# Substitutions in a minibinder against a CGNR zinc finger protein

The surface this binder covers combines hydrophobic side chains, several acidic residues and a cysteine-bearing region. It belongs to a bacterial zinc finger CGNR domain-containing protein, and the binder is a helical miniprotein of 63 residues.

Target sequence: MAGNTALDLVNTLDNRFHEGGPDELLESYDDLLRFVQQAGLLTAAQVRRLRRQTGAEAERRRALDQVKELREAVAGVAYALLDAEELPIHGIATLQEYFHRANAARRLTDDGKRLVWSWPEGEKLSAPLWLLTREGEKLLLSEQVNRLRFCASDTCRWLFLDTSKNQTRRWCDMKICGNRMKARRYQARLAGE

Starting binder: MDFLEMWRVSEGEEFYLFMQFKRLHSLNPDDGTPEAFAALLDPEEAAAFERFMARYREARARQ

Co-folded model of the target and the binder:
């Protein structure tokens, strides 16, 4: 994992810049539920309760479309930061609207130990949207944005956070992209001798 | 290979194995096979990926 849920969300539109892509992984609301469960934002029980709601297909489709809108706004700002370009005005406005709406939708609840903000997880079909909005806010309004990188592989460009000590990580995954690029460089040196 | 069906049969943390395999395949479709991906993993990860692939293949066969 990239170690950051907002970046994992961006990567659900996979191969964004590849000629053979992009590949949309979030085709249905159930795909969104699987994503947020695997990210630890919802429990299996909460996902089951949301899955069992009947007569709500329009609401599910709306929530899914809004997650995709949020995702593209996060992606647009993140890539603009990396390319040292002006931040996209429409992307910023979209983020601001979602941050505002998430704050309006949250409720104080008791988790058995203390008060917490919640988006009635397991009750509201929009809860995944607000939880992911919070993850995007945490990333983009933090010093972690200074560690944003894209993979050095010519064909990858996945976003990741460089958590290495000296900010020297160049590949999103050392086993896949890093070792392949190191092997290419080694073979090129041997050929150049 | 149906990557959406593959993800849909994944369990727990298999999301990372799925995304990593999909990326290997996208970078080199002809050589980016399940076997080539498993060879890049340590033994525990490779065994987990093989169990994941077995569930995917079983799900496809049940069509």
């Amino acid at each position: 994992m990239a170690g950051n849920t907002a970046l994992d969300l961006v990567n659900t539109l996979d191969n964004r810049f590849h000629e053979g892509g992009p590949d949309e992984l979030l085709e249905s609301y159930d795909d969104l539920l699987r994503f947020v469960q695997q990210a630890g934002l919802l429990t299996a029980a909460q996902v089951r309760r949301l899955r069992r709601q009947t007569g709500a297909e329009a609401e599910r489709r709306r929530a899914l479309d809004q997650v995709k809108e949020l995702r593209e706004a996060v992606a647009g700002v993140a890539y603009a930061l990396l390319d040292a370009e002006e931040l996209p005005i429409h992307g910023i406005a979209t983020l601001q609207e979602y941050f505002h709406r998430a704050n309006a939708a949250r409720r104080l609840t008791d988790d058995g130990k203390r008060l917490v903000w919640s988006w009635p997880e397991g009750e509201k079909l929009s809860a995944p949207l607000w939880l992911l909005t919070r993850e995007g806010e945490k990333l983009l309004l933090s010093e972690q944005v200074n560690r944003l990188r894209f993979c050095a592989s010519d064909t990858c460009r996945w976003l990741f956070l460089d958590t290495s000590k000296n900010q020297t990580r160049r590949w999103c995954d050392m086993k896949i992209c890093g070792n392949r690029m190191k092997a290419r460089r080694y073979q090129a040196r041997l050929a150049g001798e | 290979m149906d990557f959406l069906e593959m993800w849909r049969v994944s369990e727990g943390e298999e999301f990372y194995l799925f995304m990593q395999f999909k990326r290997l395949h996208s970078l080199n479709p002809d050589d980016g096979t399940p076997e080539a991906f498993a060879a890049l993993l340590d033994p525990e990860e490779a065994a987990a990926f093989e169990r994941f692939m077995a569930r995917y293949r079983e799900a496809r066969a049940r069509q």

All structures and effects on binding described here come from computed models of the complex, and none is measured. Each mutant carries one substitution and is compared with the parent, the best design up to that point.

## Phenylalanine 15 to methionine

Can methionine stand in for phenylalanine 15 in the binder's second helix? The mutant ranks lower and is set aside. Phe15 rests against target Phe35, whereas with methionine the binder has no reliable predicted placement. A flexible chain may be a poor replacement for a flat ring here.

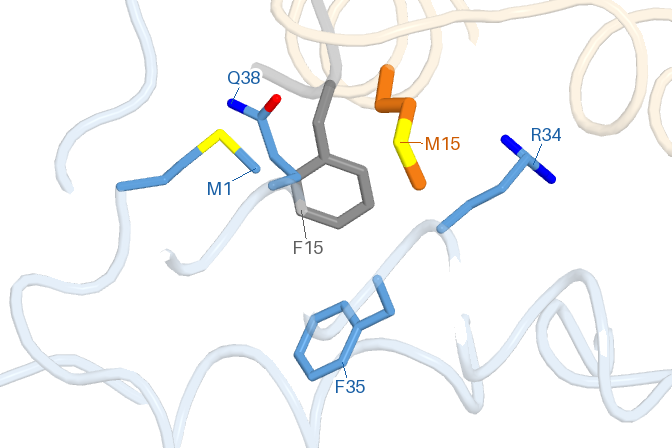
Phenylalanine 15 to methionine, with the old side chain gray, the new one orange and target residues, including Phe35 and Gln38, blue. The close-ups each come from a single predicted structure, whose polar contacts are dashed; the discussion ignores those that don't recur across predictions.

## Arginine 23 to tyrosine

What happens when arginine 23, on the same helix, becomes tyrosine? The mutant comes out behind in the prediction. Arg23 lies against target Cys156, Trp158 and Cys177, and the modelled complex becomes uncertain with tyrosine. A rigid ring may not fit where the pliable, charged arginine does.

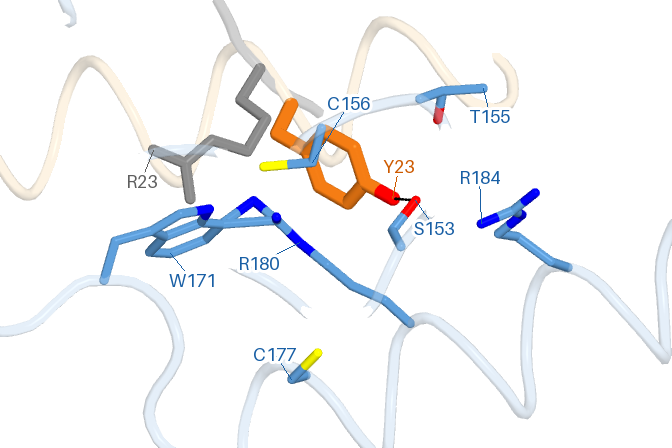
Arginine 23 to tyrosine, with target Cys156, Cys177 and Arg180.

## Arginine 8 to tyrosine

How does changing arginine 8 to tyrosine in the first helix fare? It ranks lower, so the parent stays. Arg8 forms salt bridges with target Glu27 and Asp31, while lying against the like-charged target Arg34. The mutant cannot be placed confidently, plausibly because tyrosine offers those acids no positive charge.

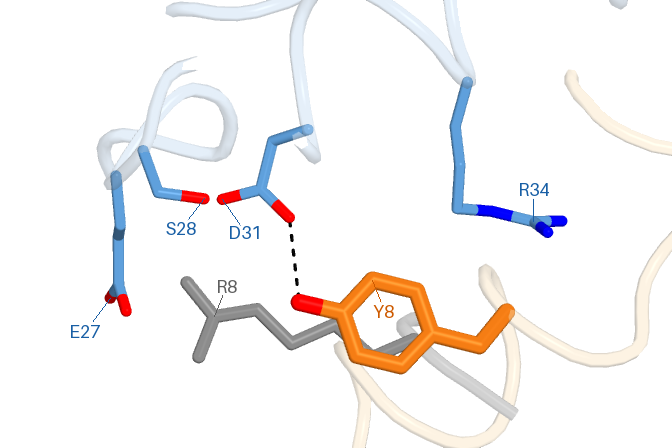
Arginine 8 to tyrosine, with target Glu27, Asp31 and Arg34.

## Phenylalanine 18 to tyrosine

Does changing phenylalanine 18 to tyrosine in the second helix matter? The two rank about level, and phenylalanine is retained. Either ring contacts target Leu25.

Elsewhere, binder Arg8 gains a backbone hydrogen bond with target Arg34, and binder Leu40 meets target Ile176. Binder Trp7 loses its contact with target Phe35 and its hydrogen bond to target Gln38, and binder Ser26 no longer bonds to target Asn15. These shifts may roughly cancel.

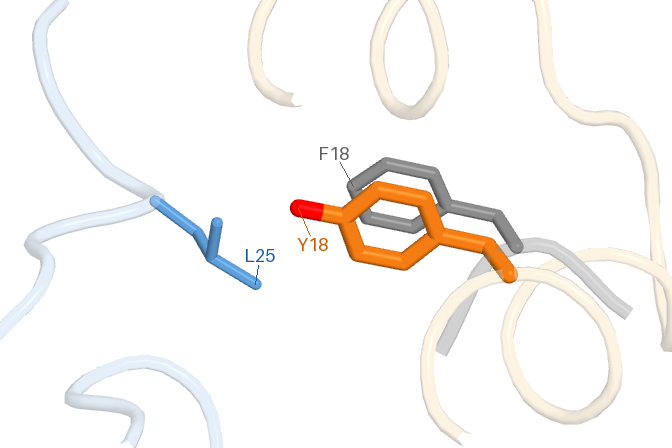
Phenylalanine 18 to tyrosine, beside target Leu25.

## Tryptophan 7 to valine

What follows from changing tryptophan 7 to valine in the first helix? This mutant falls far behind in the prediction. Trp7 spreads across target Leu25, Leu26, Asp31, Arg34 and Phe35 and hydrogen-bonds to target Gln38. Valine is probably too small to span that patch, and no dependable complex emerges.

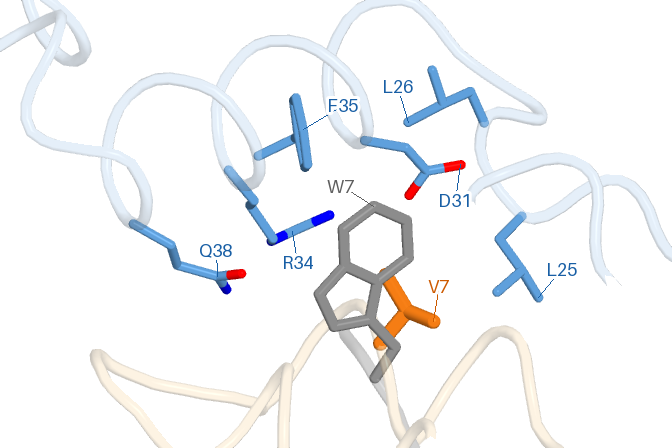
Tryptophan 7 to valine, with target Leu25, Arg34, Phe35 and Gln38.

## Phenylalanine 37 to glutamate

How does the third helix respond to changing phenylalanine 37 to glutamate? The design ranks lower and is dropped. Phe37 covers target Ile176, while the mutant's position on the target is uncertain. A charged carboxylate is likely a poor partner for that hydrophobic side chain.

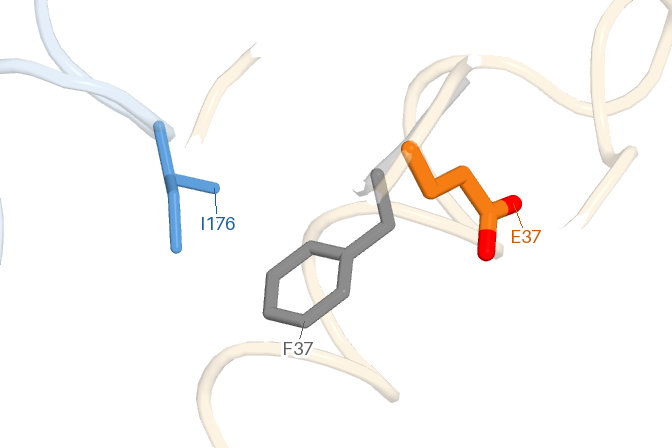
Phenylalanine 37 to glutamate, beside target Ile176.

## Glutamate 13 to glycine

What does changing glutamate 13 to glycine do in the loop between the first two helices? The mutant comes out ahead in the prediction and becomes the parent. Glu13 has no steady contact, and Gly13 only grazes target Gln38.

Elsewhere, binder Trp7 gains a hydrogen bond to the backbone of target Leu25, binder Arg8 a backbone hydrogen bond with target Arg34, and binder Phe15 a contact with target Thr12. Binder Leu4 leaves target Leu25, and Trp7 leaves target Leu26 and Asp31. Glycine's flexibility may let the neighbouring helices settle differently.

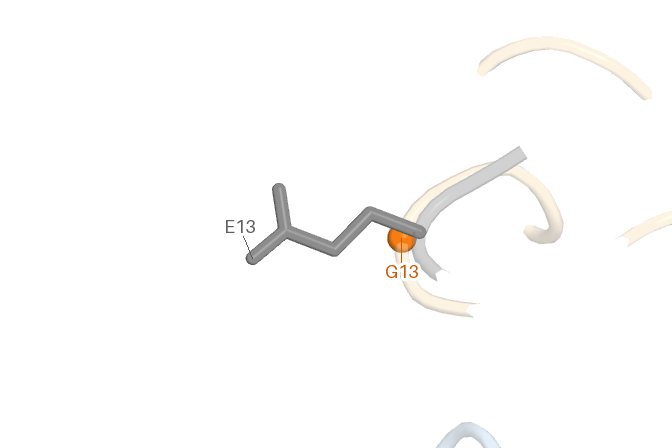
Glutamate 13 to glycine, with no target residue near enough to be drawn.

## Leucine 40 to proline

Where does changing leucine 40 to proline in the third helix leave the design? It ranks far lower. Leu40 only brushes target Lys175 and Ile176, yet the mutant has no trustworthy docked arrangement. Proline lacks the backbone NH that helices use for hydrogen bonding, so damage to the binder's fold is a likely cause.

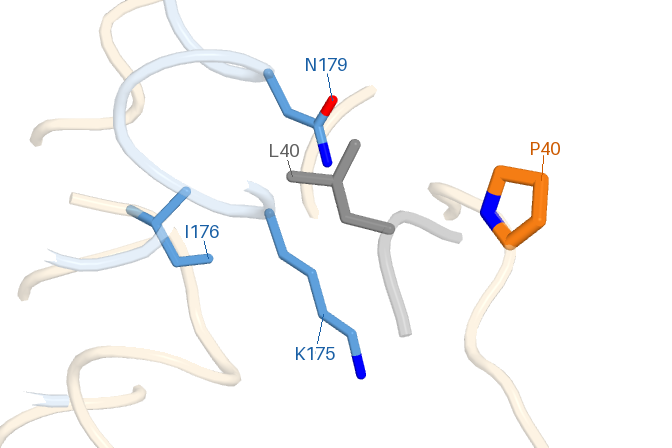
Leucine 40 to proline, overlaid on the parent's pose, with target Lys175, Ile176 and Asn179.

## Glycine 12 to leucine

What comes of changing glycine 12 to leucine in the binder's first loop? The prediction puts the mutant far behind. Leucine rests on target Gln38, which glycine hardly reaches, but binder Arg8 loses its packing against target Arg34. These contacts scarcely explain so large a drop; the loop may need a backbone shape that glycine adopts more easily.

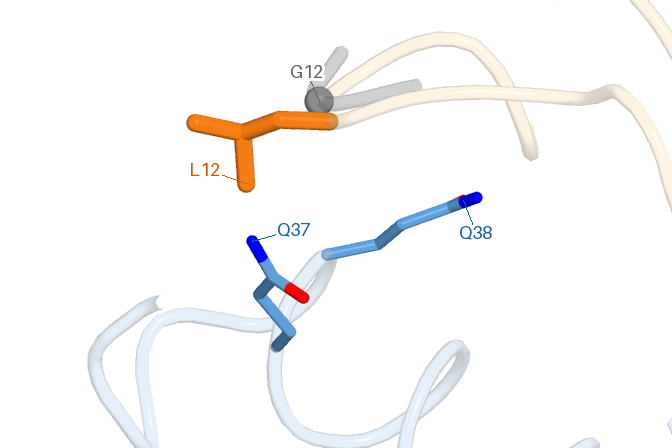
Glycine 12 to leucine, with target Gln37 and Gln38.

## Arginine 23 to lysine

Is lysine interchangeable with arginine 23 in the second helix? The mutant ranks lower, and arginine stays. Lysine keeps the charge and the contacts with target Cys156, Trp158 and Cys177, while binder Tyr16 loses touch with target Met1. The contacts give no clear reason, though both substitutions here suggest that arginine's particular shape and reach matter.

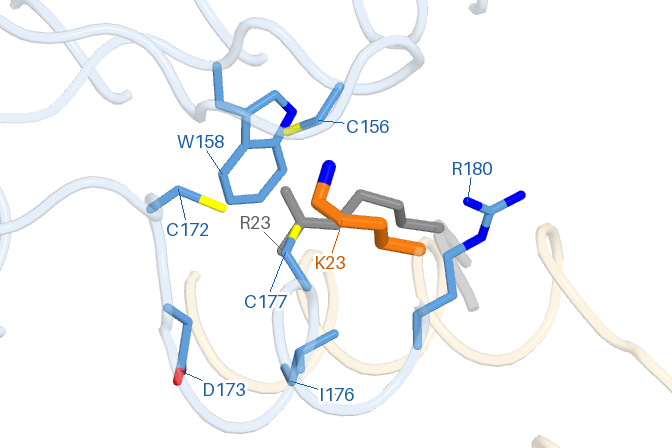
Arginine 23 to lysine, with target Cys156, Trp158 and Cys177.

## Phenylalanine 15 to arginine

How does changing phenylalanine 15 to arginine in the second helix turn out? It comes out far behind in the prediction. In this parent, Phe15 contacts target Asp8, Thr12 and Phe35 and has a backbone hydrogen bond with target Gln38. The mutant finds no convincing placement, perhaps because burying a charge costs more than the nearby aspartate can repay.

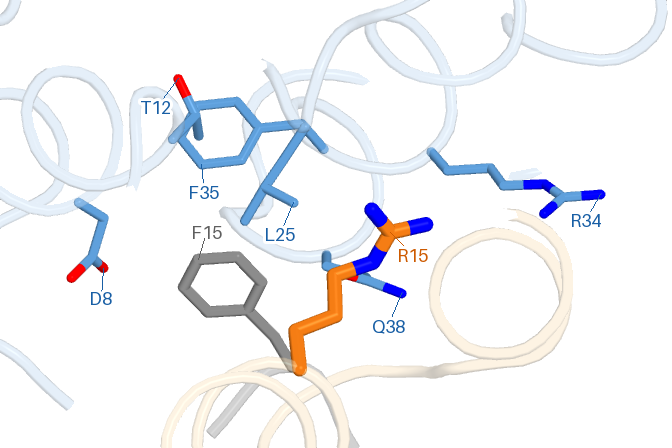
Phenylalanine 15 to arginine, with target Asp8, Thr12, Phe35 and Gln38.

## Leucine 24 to phenylalanine

What is the effect of changing leucine 24 to phenylalanine in the second helix? The mutant ranks higher, and Phe24 is carried forward with Gly13. Leucine has no steady target contact in the parent, whereas the ring reaches target Ile176. Binder Arg23 also gains a hydrogen bond to target Asn15. The larger side chain probably covers the hydrophobic isoleucine more fully.

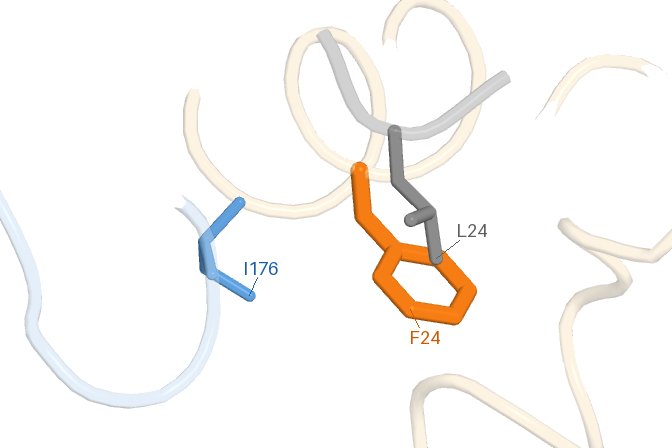
Leucine 24 to phenylalanine, beside target Ile176.

## Glutamine 20 to arginine

And what of glutamine 20 to arginine, one helical turn away? This mutant comes out ahead in the prediction and takes over as parent. Both side chains lie against target Asp173 and Ile176, but arginine replaces a hydrogen bond to Asp173 with a salt bridge. That pairing appears to outweigh the nearby positive charge of target Lys175.

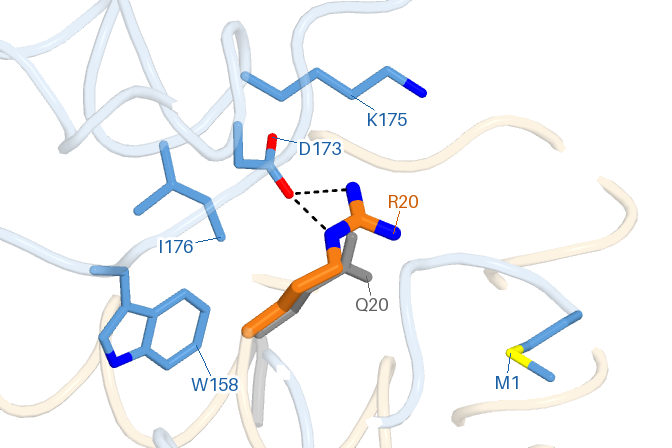
Glutamine 20 to arginine, with target Asp173, Lys175 and Ile176.

## Glutamate 14 to proline

What results from changing glutamate 14 to proline at the start of the second helix? The design ranks far lower. Glu14 has a backbone hydrogen bond with target Gln38, while proline makes no steady contact. Binder Phe15 also loses its backbone bond with Gln38, and target Leu25 loses its hydrogen bond from binder Trp7 and its contact with binder Phe18.

In exchange, Trp7 meets target Asp31 and bonds to Gln38, and binder Leu4 returns to Leu25. Proline's missing NH probably disrupts the way the binder's backbone holds Gln38.

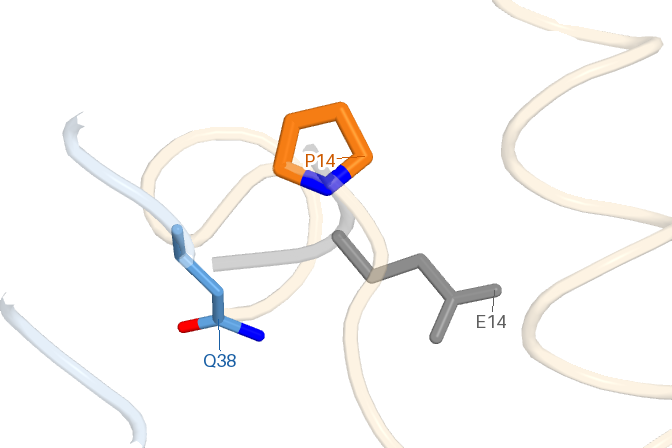
Glutamate 14 to proline, beside target Gln38.

## Serine 10 to asparagine

How does changing serine 10 to asparagine in the first loop compare? The mutant lands far behind the parent in the prediction. Ser10 hydrogen-bonds to target Gln38, but asparagine only skims that residue and target Arg34. Binder Glu14 loses its backbone bond with Gln38, and binder Trp7 its bond to the backbone of target Leu25.

Binder Leu4 and Trp7 gain contacts with target Leu25 and Asp31, respectively, and the charge of binder Arg8 moves near that of target Arg34. The longer side chain may upset a closely spaced hydrogen-bond network.

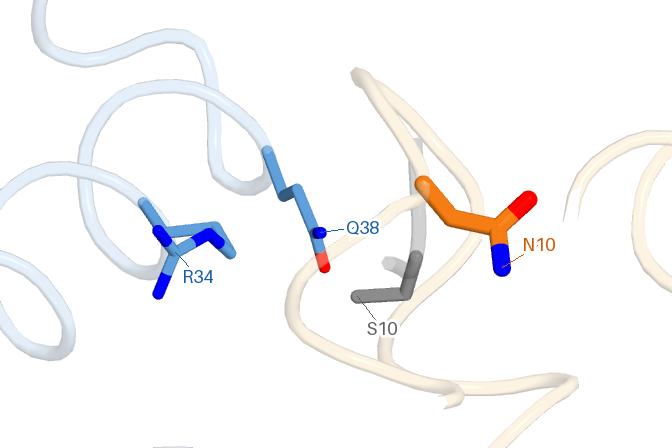
Serine 10 to asparagine, with target Arg34 and Gln38.

## Methionine 19 to valine

What happens when methionine 19, midway along the second helix, becomes valine? It ranks far lower. Met19 reaches target Asn11, Asp14, Leu25 and Trp158, and the mutant's modelled complex is unreliable. Short, branched valine probably cannot bridge these residues, and it is also less suited to a helix.

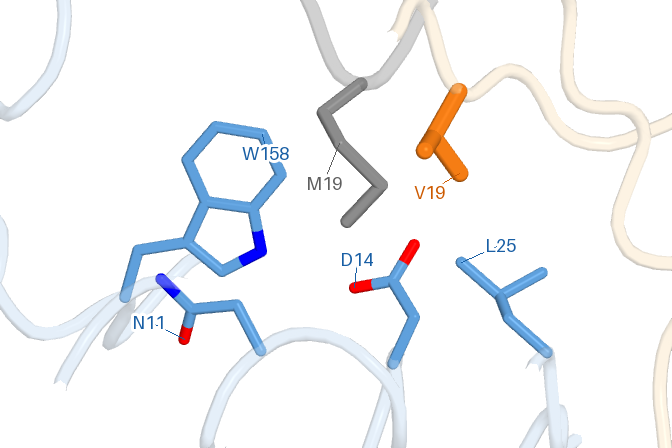
Methionine 19 to valine, overlaid on the parent's pose, with target Asn11, Asp14, Leu25 and Trp158.

## Phenylalanine 15 to isoleucine

How does changing phenylalanine 15 to isoleucine in the same helix fare? The mutant comes out far behind in the prediction. Phe15 nestles among target Asp8, Thr12, Phe35 and Gln38 and has a backbone hydrogen bond with Gln38; with isoleucine, the binder's placement is unresolved. Taken with methionine and arginine, this suggests that the site favors an aromatic ring and that hydrophobicity alone is insufficient.

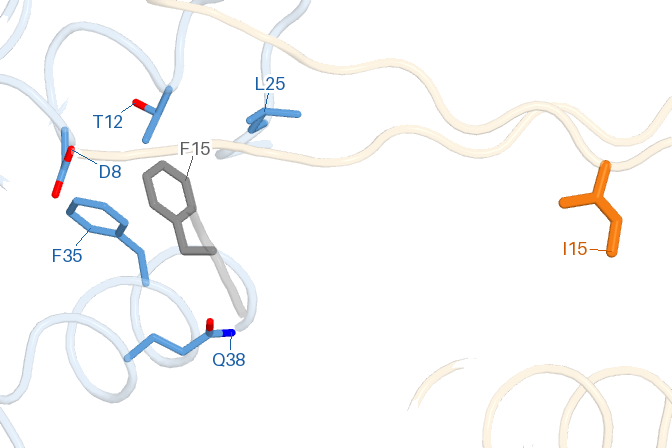
Phenylalanine 15 to isoleucine, overlaid on the parent's pose, with target Asp8, Thr12, Phe35 and Gln38.

## The resulting design and what the target favors

The best design combines glutamate 13 to glycine, leucine 24 to phenylalanine and glutamine 20 to arginine. It ranks far higher than the starting binder, and its interface is predicted with confidence.

Final binder: MDFLEMWRVSEGGEFYLFMRFKRFHSLNPDDGTPEAFAALLDPEEAAAFERFMARYREARARQ

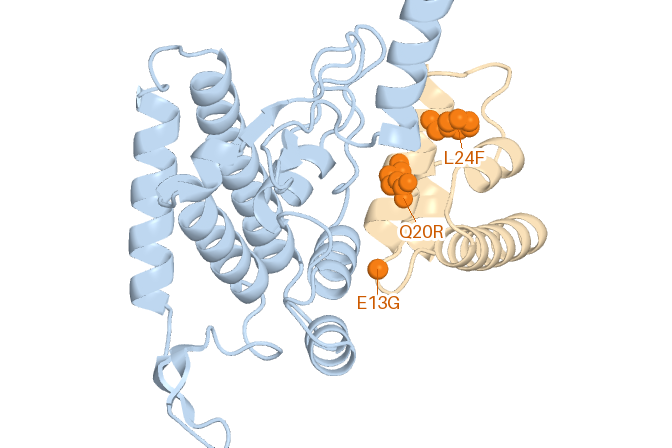
The whole final complex, with the target pale blue, the binder pale orange and side chains that differ from the start as orange spheres.

The predictions favor large hydrophobic side chains at the heart of the interface: binder Trp7 and Phe15 around target Phe35, and binder Met19 stretching between target Leu25 and Trp158. Target Ile176 suits aromatic cover from binder Phe24 and Phe37, while binder position 18 accepts phenylalanine or tyrosine.

They also favor positive charge facing the target's acids. Binder Arg8 pairs with target Glu27 and Asp31, binder Arg20 with target Asp173, and binder Arg23 with target Asp14. Binder Lys22 pairs with target Asp14 and Asp23, and binder Asp42 and Glu45 with target Lys175, though no mutant tests these pairs.

Near target Gln38, the models prefer small binder loop residues (Ser10, Gly12 and Gly13) and a backbone free to hydrogen-bond at positions 14 and 15. They disfavor bulkier residues at those loop positions, proline at 14 or 40, lysine or tyrosine at 23, tyrosine at 8, charge at 15 or 37, and smaller branched side chains at 7, 15 or 19.